The target is a MerR family transcriptional regulator from Geobacteraceae, possibly a single domain of it.

Target sequence: MRLSNEDHMQISDLAEKLGITTRTIRLYEKMELVDPPRRTDGRVRYYEKADVKRFKFVLKLKELGLSLEEMKGLADIYYREQQVPSKIMPRLIELLETHLKNIREKVSTLQSLEKDIAAYQQRIIDEYDLASAPASGAEQAGDAAAKTTAGKAKPAAAAKPPRKAPAKKTATKA

Starting antibody Fv, numbered sequentially along each chain: VH: EVQLVESGGGLVKPGGSLKLSCAASGFTISGQLMSWVRQTPEKRLELVAHILFDDFFEYYPDTVKGRFTISRDNAKNTLYLQMSSLKSEDTAMYYCTRDNPLTGAMGYWGQGTTLTVSS VL: DIVMTQSHKFMSTSVGDRVSITCKASQDIGNDLAWYQQRPGQSPKLLIYSASTRHTGVPDRFTGSGSGTDFTFTISSVQAEDLAVYYCQQLNKNPLTFGGGTKLEIK

The two are predicted to dock like this:
Amino acid sequence: MRLSNEDHMQISDLAEKLGITTRTIRLYEKMELVDPPRRTDGRVRYYEKADVKRFKFVLKLKELGLSLEEMKGLADIYYREQQVPSKIMPRLIELLETHLKNIREKVSTLQSLEKDIAAYQQRIIDEYDLASAPASGAEQAGDAAAKTTAGKAKPAAAAKPPRKAPAKKTATKA
Amino acid sequence: EVQLVESGGGLVKPGGSLKLSCAASGFTISGQLMSWVRQTPEKRLELVAHILFDDFFEYYPDTVKGRFTISRDNAKNTLYLQMSSLKSEDTAMYYCTRDNPLTGAMGYWGQGTTLTVSS
Amino acid sequence: DIVMTQSHKFMSTSVGDRVSITCKASQDIGNDLAWYQQRPGQSPKLLIYSASTRHTGVPDRFTGSGSGTDFTFTISSVQAEDLAVYYCQQLNKNPLTFGGGTKLEIK
């Protein structure tokens, strides 16, 4: 292996450095998001420091939520406009605005869902308290000591436990 | 107030190396579109390099490609131009600019630092 | 490379006159053009971008017009402080190139 220095690396070294798979590297090359790889005289594929920069750019766009098709469109504009940043910035801003709008809509939907679930939960708690209280207080052992409601038996609401959604659903901490 | 102050110019022999600095104040350089522009003794203005974001969009004209490298140190709020294999035609006043990323227009210029390449 | 041509290297005028400086691009650049003023001993200063938009703080007497390949920079009433070299720059394709400059001399 003649690629022992940082100037030349193989696809597996590049994949490790970028934290992605060699399959992803090949996909990005096929999509023309990056230049095709160079080969040694022995026809071994190799990559240079400039290739790392190009892949990091693509990965950053993906992290920002751009689809592969959007990234290809942006790359096509960039190279057609001879690498002038001001030519891609309006398109990138437009794409990011669309993704921000989509994210804000999802946040709004989740906030609505949170409120609905909380309201439903509270209604069940209220109904359970009414059902677990002895006949609307007719059989309570004094008002100040009504704590022996060992009747944790749910009235009819036991028919709808919070469904066995994955246990990880209960780890909704910030 | 935005300010750009270039430094590091001087007299260098052909084939030599030199690193220019551009200290920025009044804004954070991280992610900004910035350029180096030189003015030759004949008063011609030439783009030398520009950079957008920290390490993605670097551009160099063929006249300096492979010899010059633009970079920045965000902690020092400073832009750099590393020059090597210097030639007499690299003799110029070197300006640092902050450019509008939507238009490319160079709205802020430093006062420049002079490089002379002479035997 | 896109060549930017300013056909007059020198222009002489008097205070109060109207003066126009031309700039021609070797190919269509839309409105991707800026104008800079460089007074003696100073750095260039942006006056006009996008062919016709004044940069913040630039006096109304400075205007730009044109699109495509032919551009004009006009000073409607020249003042003594307008003694400078004026450069156009195309911002359409790398390398971003400048015109050769037009030196305005005030009589």

All structures and binding outcomes here are computed predictions, and none has been tested by experiment.

In this model, heavy-chain Phe53→Asn and Phe56→Tyr together appear to leave the antibody better at binding the target. Both sit in CDR-H2. Phe53 lies against target Met89, whereas Asn53 has no stable partner. Tyr56 keeps the old ring's contacts with target Lys56 and Phe57, reaches Lys60, and hydrogen-bonds through its backbone to Tyr78. Next door, heavy-chain Phe57 gains target Gln83, Pro85 and Met89. The loop may settle more closely despite some losses elsewhere, although neither change can be credited alone. This variant becomes the current lead.

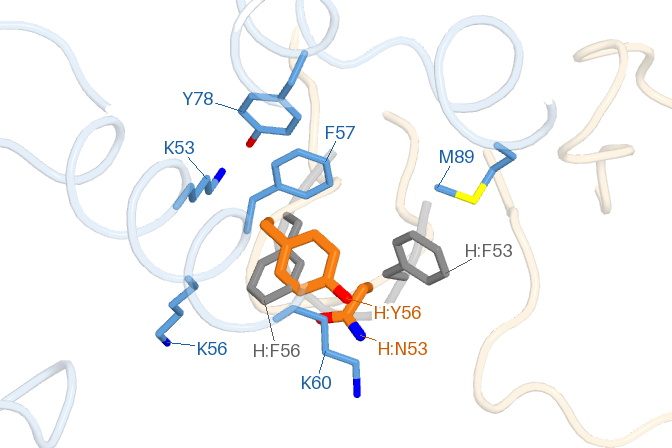
Heavy-chain Phe53→Asn and Phe56→Tyr with target Lys56, Phe57, Lys60, Tyr78 and Met89, showing old side chains in gray, new ones in orange and target residues in blue. Dashes in these pictures mark polar contacts in a single prediction; only those that persist from model to model count as bonds in the text.

For heavy-chain Asp55→Tyr and Gly104→Ser with light-chain Asn94→Val, predicted binding falls sharply. The model cannot place this variant reliably, so only the old contacts offer clues. Asp55 forms a salt bridge with target Lys56, Gly104 grazes Ser86, and Asn94, in CDR-L3, hydrogen-bonds to the backbone of Gln82. Tyrosine lacks the charge and valine the amide for those bonds, which may explain the decline. None of the three changes is kept.

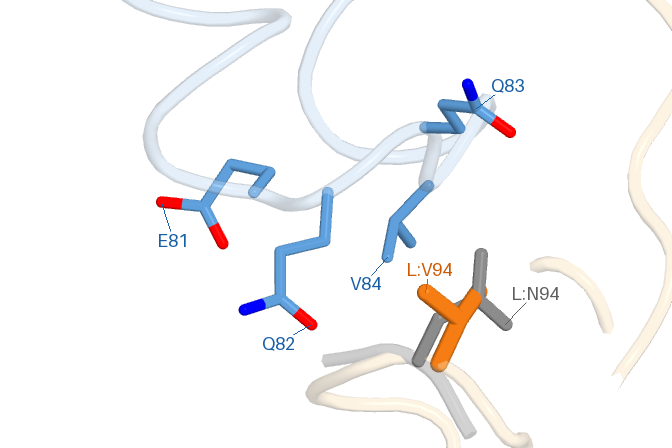
Light-chain Asn94→Val with target Glu81, Gln82, Gln83 and Val84.

Compared with the current lead, the light-chain Asn92→Asp variant is probably an equally good binder. Asn92, in CDR-L3, only brushes target Glu81, Val84 and Lys87. Aspartate forms a salt bridge with Lys87 but brings its negative charge close to Glu81, so attraction and repulsion plausibly cancel. The lead is unchanged.

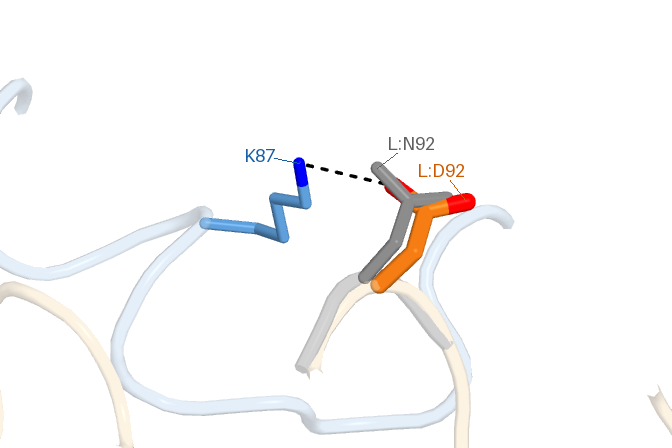
Light-chain Asn92→Asp with target Lys87.

The variant carrying heavy-chain Tyr59→Gln and light-chain Asn92→Val is predicted to bind the target less well. Gln59 replaces a faint contact with target Gln82 by a hydrogen bond to Gln83, while Val92 remains as loosely engaged as the asparagine. Elsewhere in the heavy chain, Glu58 loses its salt bridge to target Lys53, Leu52 leaves Pro85, and Pro101 loses a backbone hydrogen bond with Ser86. These losses seem to outweigh the gains, and the pair is set aside.

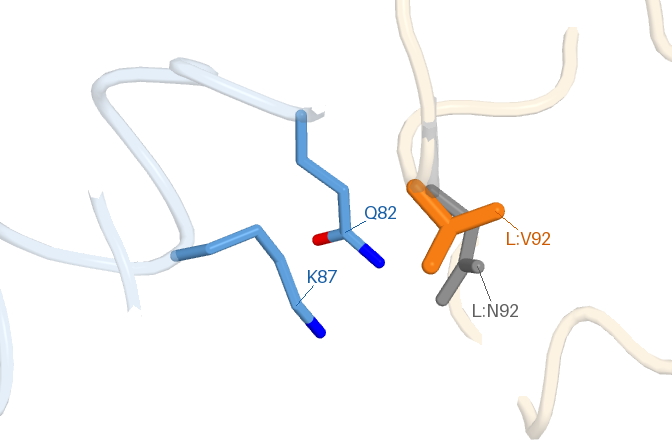
Light-chain Asn92→Val with target Gln82 and Lys87.

Heavy-chain Tyr56→Asn leaves the modelled hold on the target looser than that of the current lead. Tyrosine rests against target Lys56, Phe57 and Lys60, whereas asparagine only skims that surface and loses the backbone bond to Tyr78. A broad ring probably suits a patch formed by a phenyl group and the hydrocarbon stems of lysines better than a small amide does. Tyr56 stays.

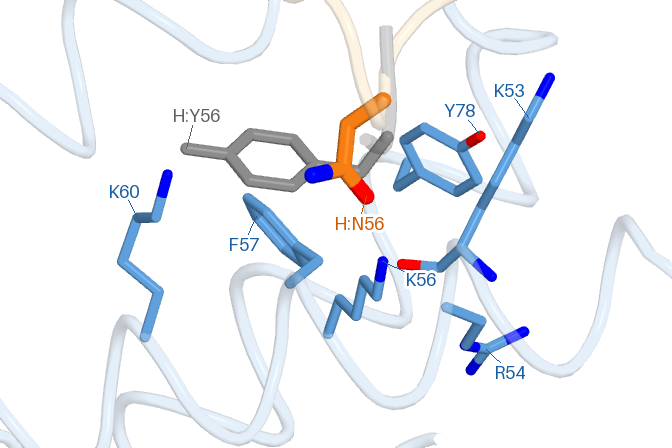
Heavy-chain Tyr56→Asn with target Lys53, Lys56, Phe57, Lys60 and Tyr78.

Heavy-chain Asp54→Glu appears, in the model, to make the antibody a better binder. Asp54 has no lasting contact with the target, and the longer glutamate just reaches target Lys53, without a salt bridge. Heavy-chain Tyr56 also gains packing against target Tyr78. A small adjustment of CDR-H2 may be responsible, though the contacts explain little. The change enters the current lead.

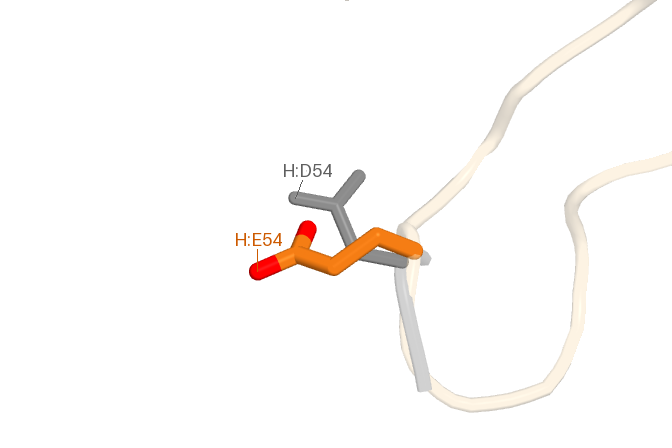
Heavy-chain Asp54→Glu, with no target residue near enough to be drawn.

With heavy-chain Thr103→Gly, predicted binding drops steeply. Thr103, in CDR-H3, makes only glancing contact with target Ser86, and the variant yields no dependable binding arrangement. So small a contact hardly explains the result; glycine may instead make the loop too flexible to position its neighbours. The change is discarded.

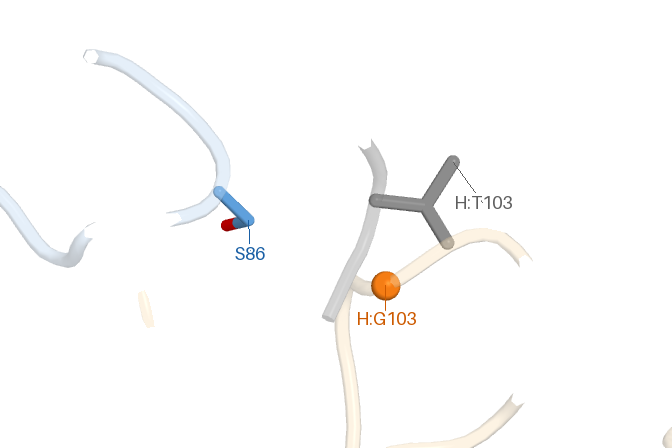
Heavy-chain Thr103→Gly with target Ser86.

Relative to the current lead, the variant with heavy-chain Asp55→Ile and Tyr56→Glu and light-chain Asn94→Leu is probably the weaker binder. Ile55 gives up the salt bridge to target Lys56 and lies against Phe57, Pro85, Ile88 and Met89, while Glu56 pairs with Lys60. However, heavy-chain Phe57 loses target Phe57, Tyr78 and Ile88, suggesting that the isoleucine displaces a useful ring. Leu94 retains target Val84 but loses the hydrogen bond to Gln82. None of these changes is adopted.

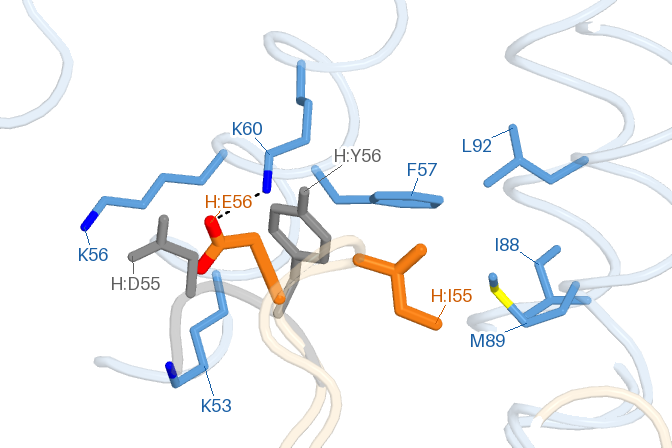
Heavy-chain Asp55→Ile and Tyr56→Glu with target Lys56, Phe57, Lys60, Ile88 and Met89.

The heavy-chain Tyr56→Phe and Leu102→Ala variant is expected to bind the target more weakly. Phe56 preserves most of the tyrosine's contacts, apart from packing with target Tyr78. In CDR-H3, Leu102 covers target Met89 and Pro90, whereas alanine merely grazes Ser86. Uncovering this hydrophobic patch is a likely cost, although the trial does not separate the two changes. The lead stands.

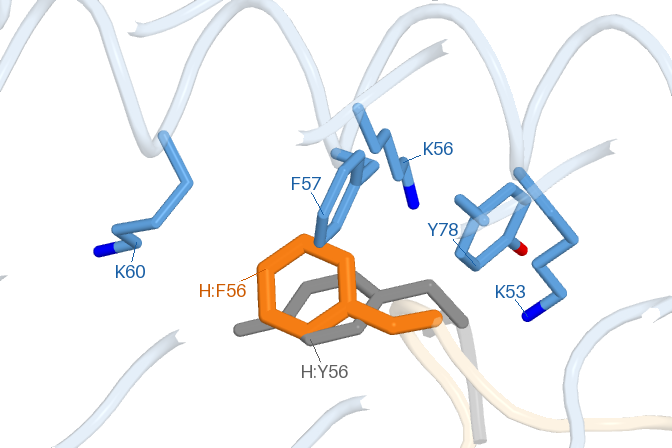
Heavy-chain Tyr56→Phe with target Lys56, Phe57, Lys60 and Tyr78.

Heavy-chain Leu102→Met with light-chain Leu96→Phe leaves the predicted grip on the target much looser. Met102 keeps target Met89 and Pro90 and adds Ile93, and Phe96 turns a light touch on Val84 into closer packing. Yet in the heavy chain, Asp55 loses its salt bridge to target Lys56, Tyr56 its packing with Tyr78, and Phe57 its contact with Pro85. The new side chains may shift the antibody at the expense of CDR-H2, and neither is retained.

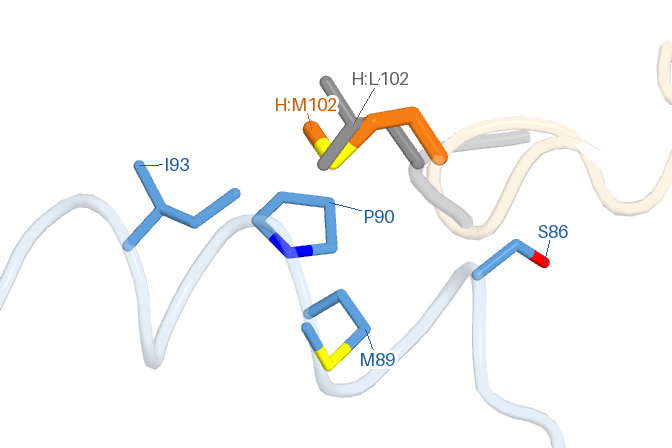
Heavy-chain Leu102→Met with target Ser86, Met89, Pro90 and Ile93.

In this model, heavy-chain Thr103→Asn with light-chain Leu91→Thr and Asn92→Lys appears to improve binding. Asn103 and Thr91 touch the target as lightly as their predecessors. Lys92, previously a loosely engaged asparagine, lies along target Glu81 and forms a salt bridge with it, despite the like charge of nearby Lys87. Light-chain Asp32, already paired with Lys87, now also packs against it and may offset that repulsion. Light-chain Asn94 adds hydrogen bonds to the backbone of target Glu81 and Gln83. This richer polar network plausibly explains the gain, but the credit belongs to the set, and all three changes join the current lead.

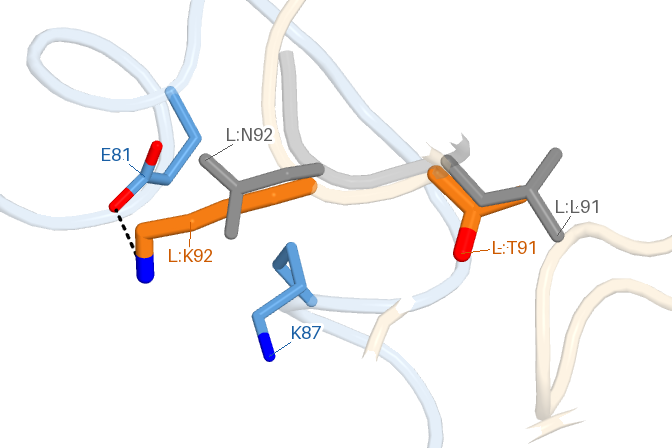
Light-chain Leu91→Thr and Asn92→Lys with target Glu81 and Lys87.

For light-chain Asn94→Leu alone, computed binding declines greatly. Asn94 hydrogen-bonds to the target backbone from Glu81 to Gln83, while leucine keeps only the contact with Val84. Light-chain Lys92 also loses its packing against Glu81. Leucine is similar in size but has no amide, so exposed backbone here seems to need a polar partner. Asn94 stays.

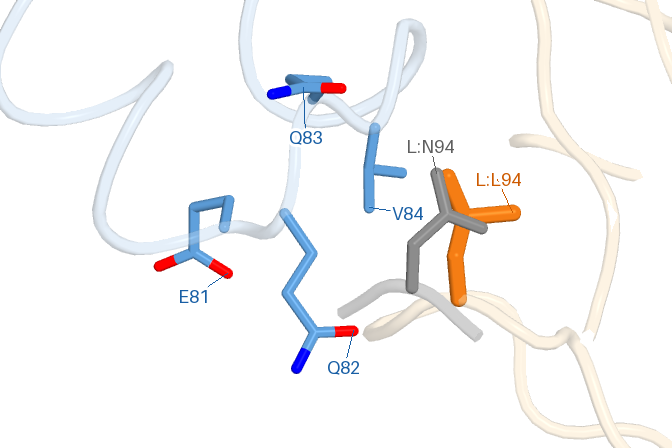
Light-chain Asn94→Leu with target Glu81, Gln82, Gln83 and Val84.

Against the current lead, the variant with heavy-chain Tyr56→Phe and Leu102→Val and light-chain Asn94→Phe is probably a far weaker binder. No trustworthy complex emerges, so the new contacts are unknown. Phe94 cannot supply the amide's bonds to the target backbone, the shorter Val102 may cover Met89 and Pro90 less well, and Phe56 may again lose packing with Tyr78. The lead is unchanged.

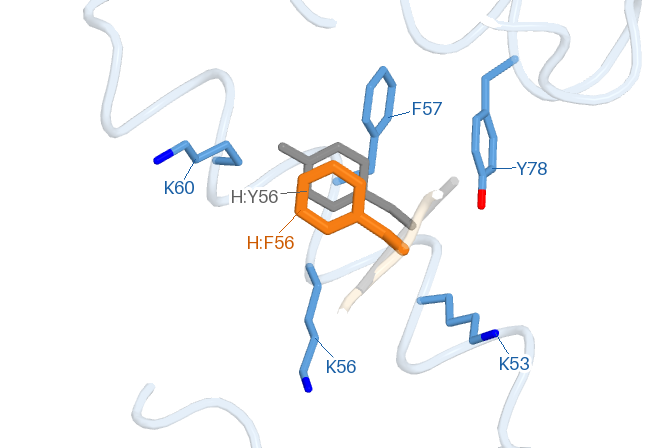
Heavy-chain Tyr56→Phe with target Lys56, Phe57, Lys60 and Tyr78.

The variant combining heavy-chain Leu33→Trp and Asp55→Glu with light-chain Lys93→Arg is predicted to bind less well. In CDR-H1, Trp33 extends the leucine's contact with target Pro85 to Val84 and Ser86. Glu55 keeps its charge but loses the salt bridge to Lys56. Arg93 trades packing with Glu81 and Gln82 for contact with Gln83 and a hydrogen bond to the Glu81 backbone, while light-chain Asn94 loses its bond to Gln83. Larger side chains may disturb the polar geometry, and the set is dropped.

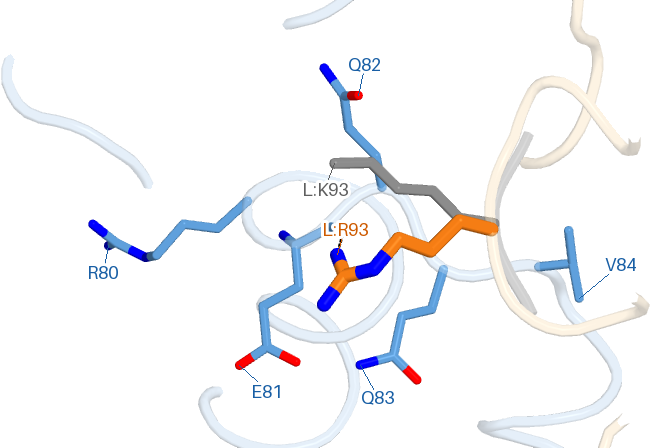
Light-chain Lys93→Arg with target Glu81, Gln82, Gln83 and Val84.

Heavy-chain Leu102→Asn loosens the modelled hold on the target. Asparagine retains target Pro90 but loses Met89, and heavy-chain Asp55 and Tyr56 lose their contact with target Lys56 and packing with Tyr78, respectively. A polar amide is probably a poor cover for methionine, so Leu102 stays.

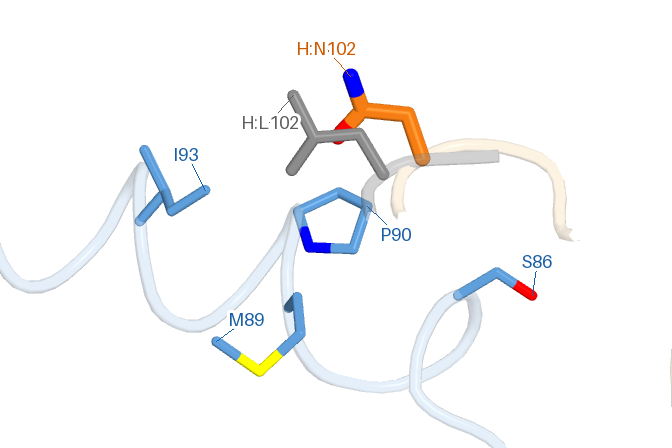
Heavy-chain Leu102→Asn with target Ser86, Met89, Pro90 and Ile93.

The best design overall carries heavy-chain Phe53→Asn, Asp54→Glu, Phe56→Tyr and Thr103→Asn with light-chain Leu91→Thr and Asn92→Lys. It is predicted to bind far better than the starting antibody, with moderate confidence in the modelled interface.

Final sequence: VH: EVQLVESGGGLVKPGGSLKLSCAASGFTISGQLMSWVRQTPEKRLELVAHILNEDYFEYYPDTVKGRFTISRDNAKNTLYLQMSSLKSEDTAMYYCTRDNPLNGAMGYWGQGTTLTVSS VL: DIVMTQSHKFMSTSVGDRVSITCKASQDIGNDLAWYQQRPGQSPKLLIYSASTRHTGVPDRFTGSGSGTDFTFTISSVQAEDLAVYYCQQTKKNPLTFGGGTKLEIK

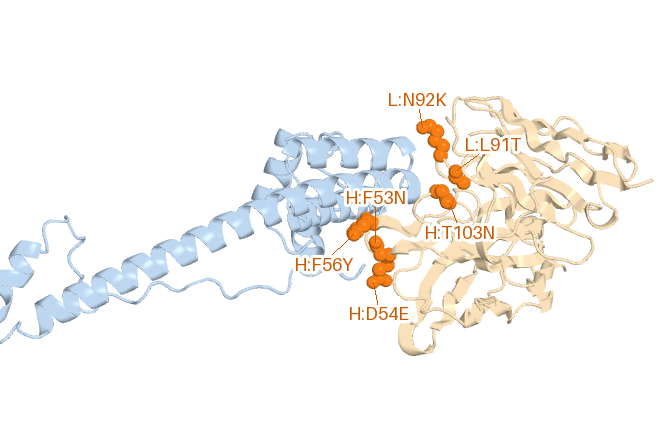
The whole final complex, with the target in pale blue, the antibody in pale orange and side chains that differ from the start as orange spheres.

Against this target, the predictions favor hydrophobic cover of the helices combined with polar bonds to the loop between them. In the heavy chain, aromatic Tyr56 and Phe57 cover the surface around target Phe57, Tyr78 and Ile88, Leu102 covers Met89 and Pro90, and Leu33 and Leu52 meet Pro85. Short, acidic Asp55 pairs with target Lys56, and glutamate is preferred to aspartate at position 54. In the light chain, Asn94 supplies an amide for the target backbone around Gln82, while Lys92 and Asp32 complement target Glu81 and Lys87.

The predictions argue against a hydrophobic residue at light-chain 94 and, in the heavy chain, against glycine at 103 or a small polar residue at 56 or 102. They also disfavor added bulk or new bonds that come at the cost of established CDR-H2 contacts.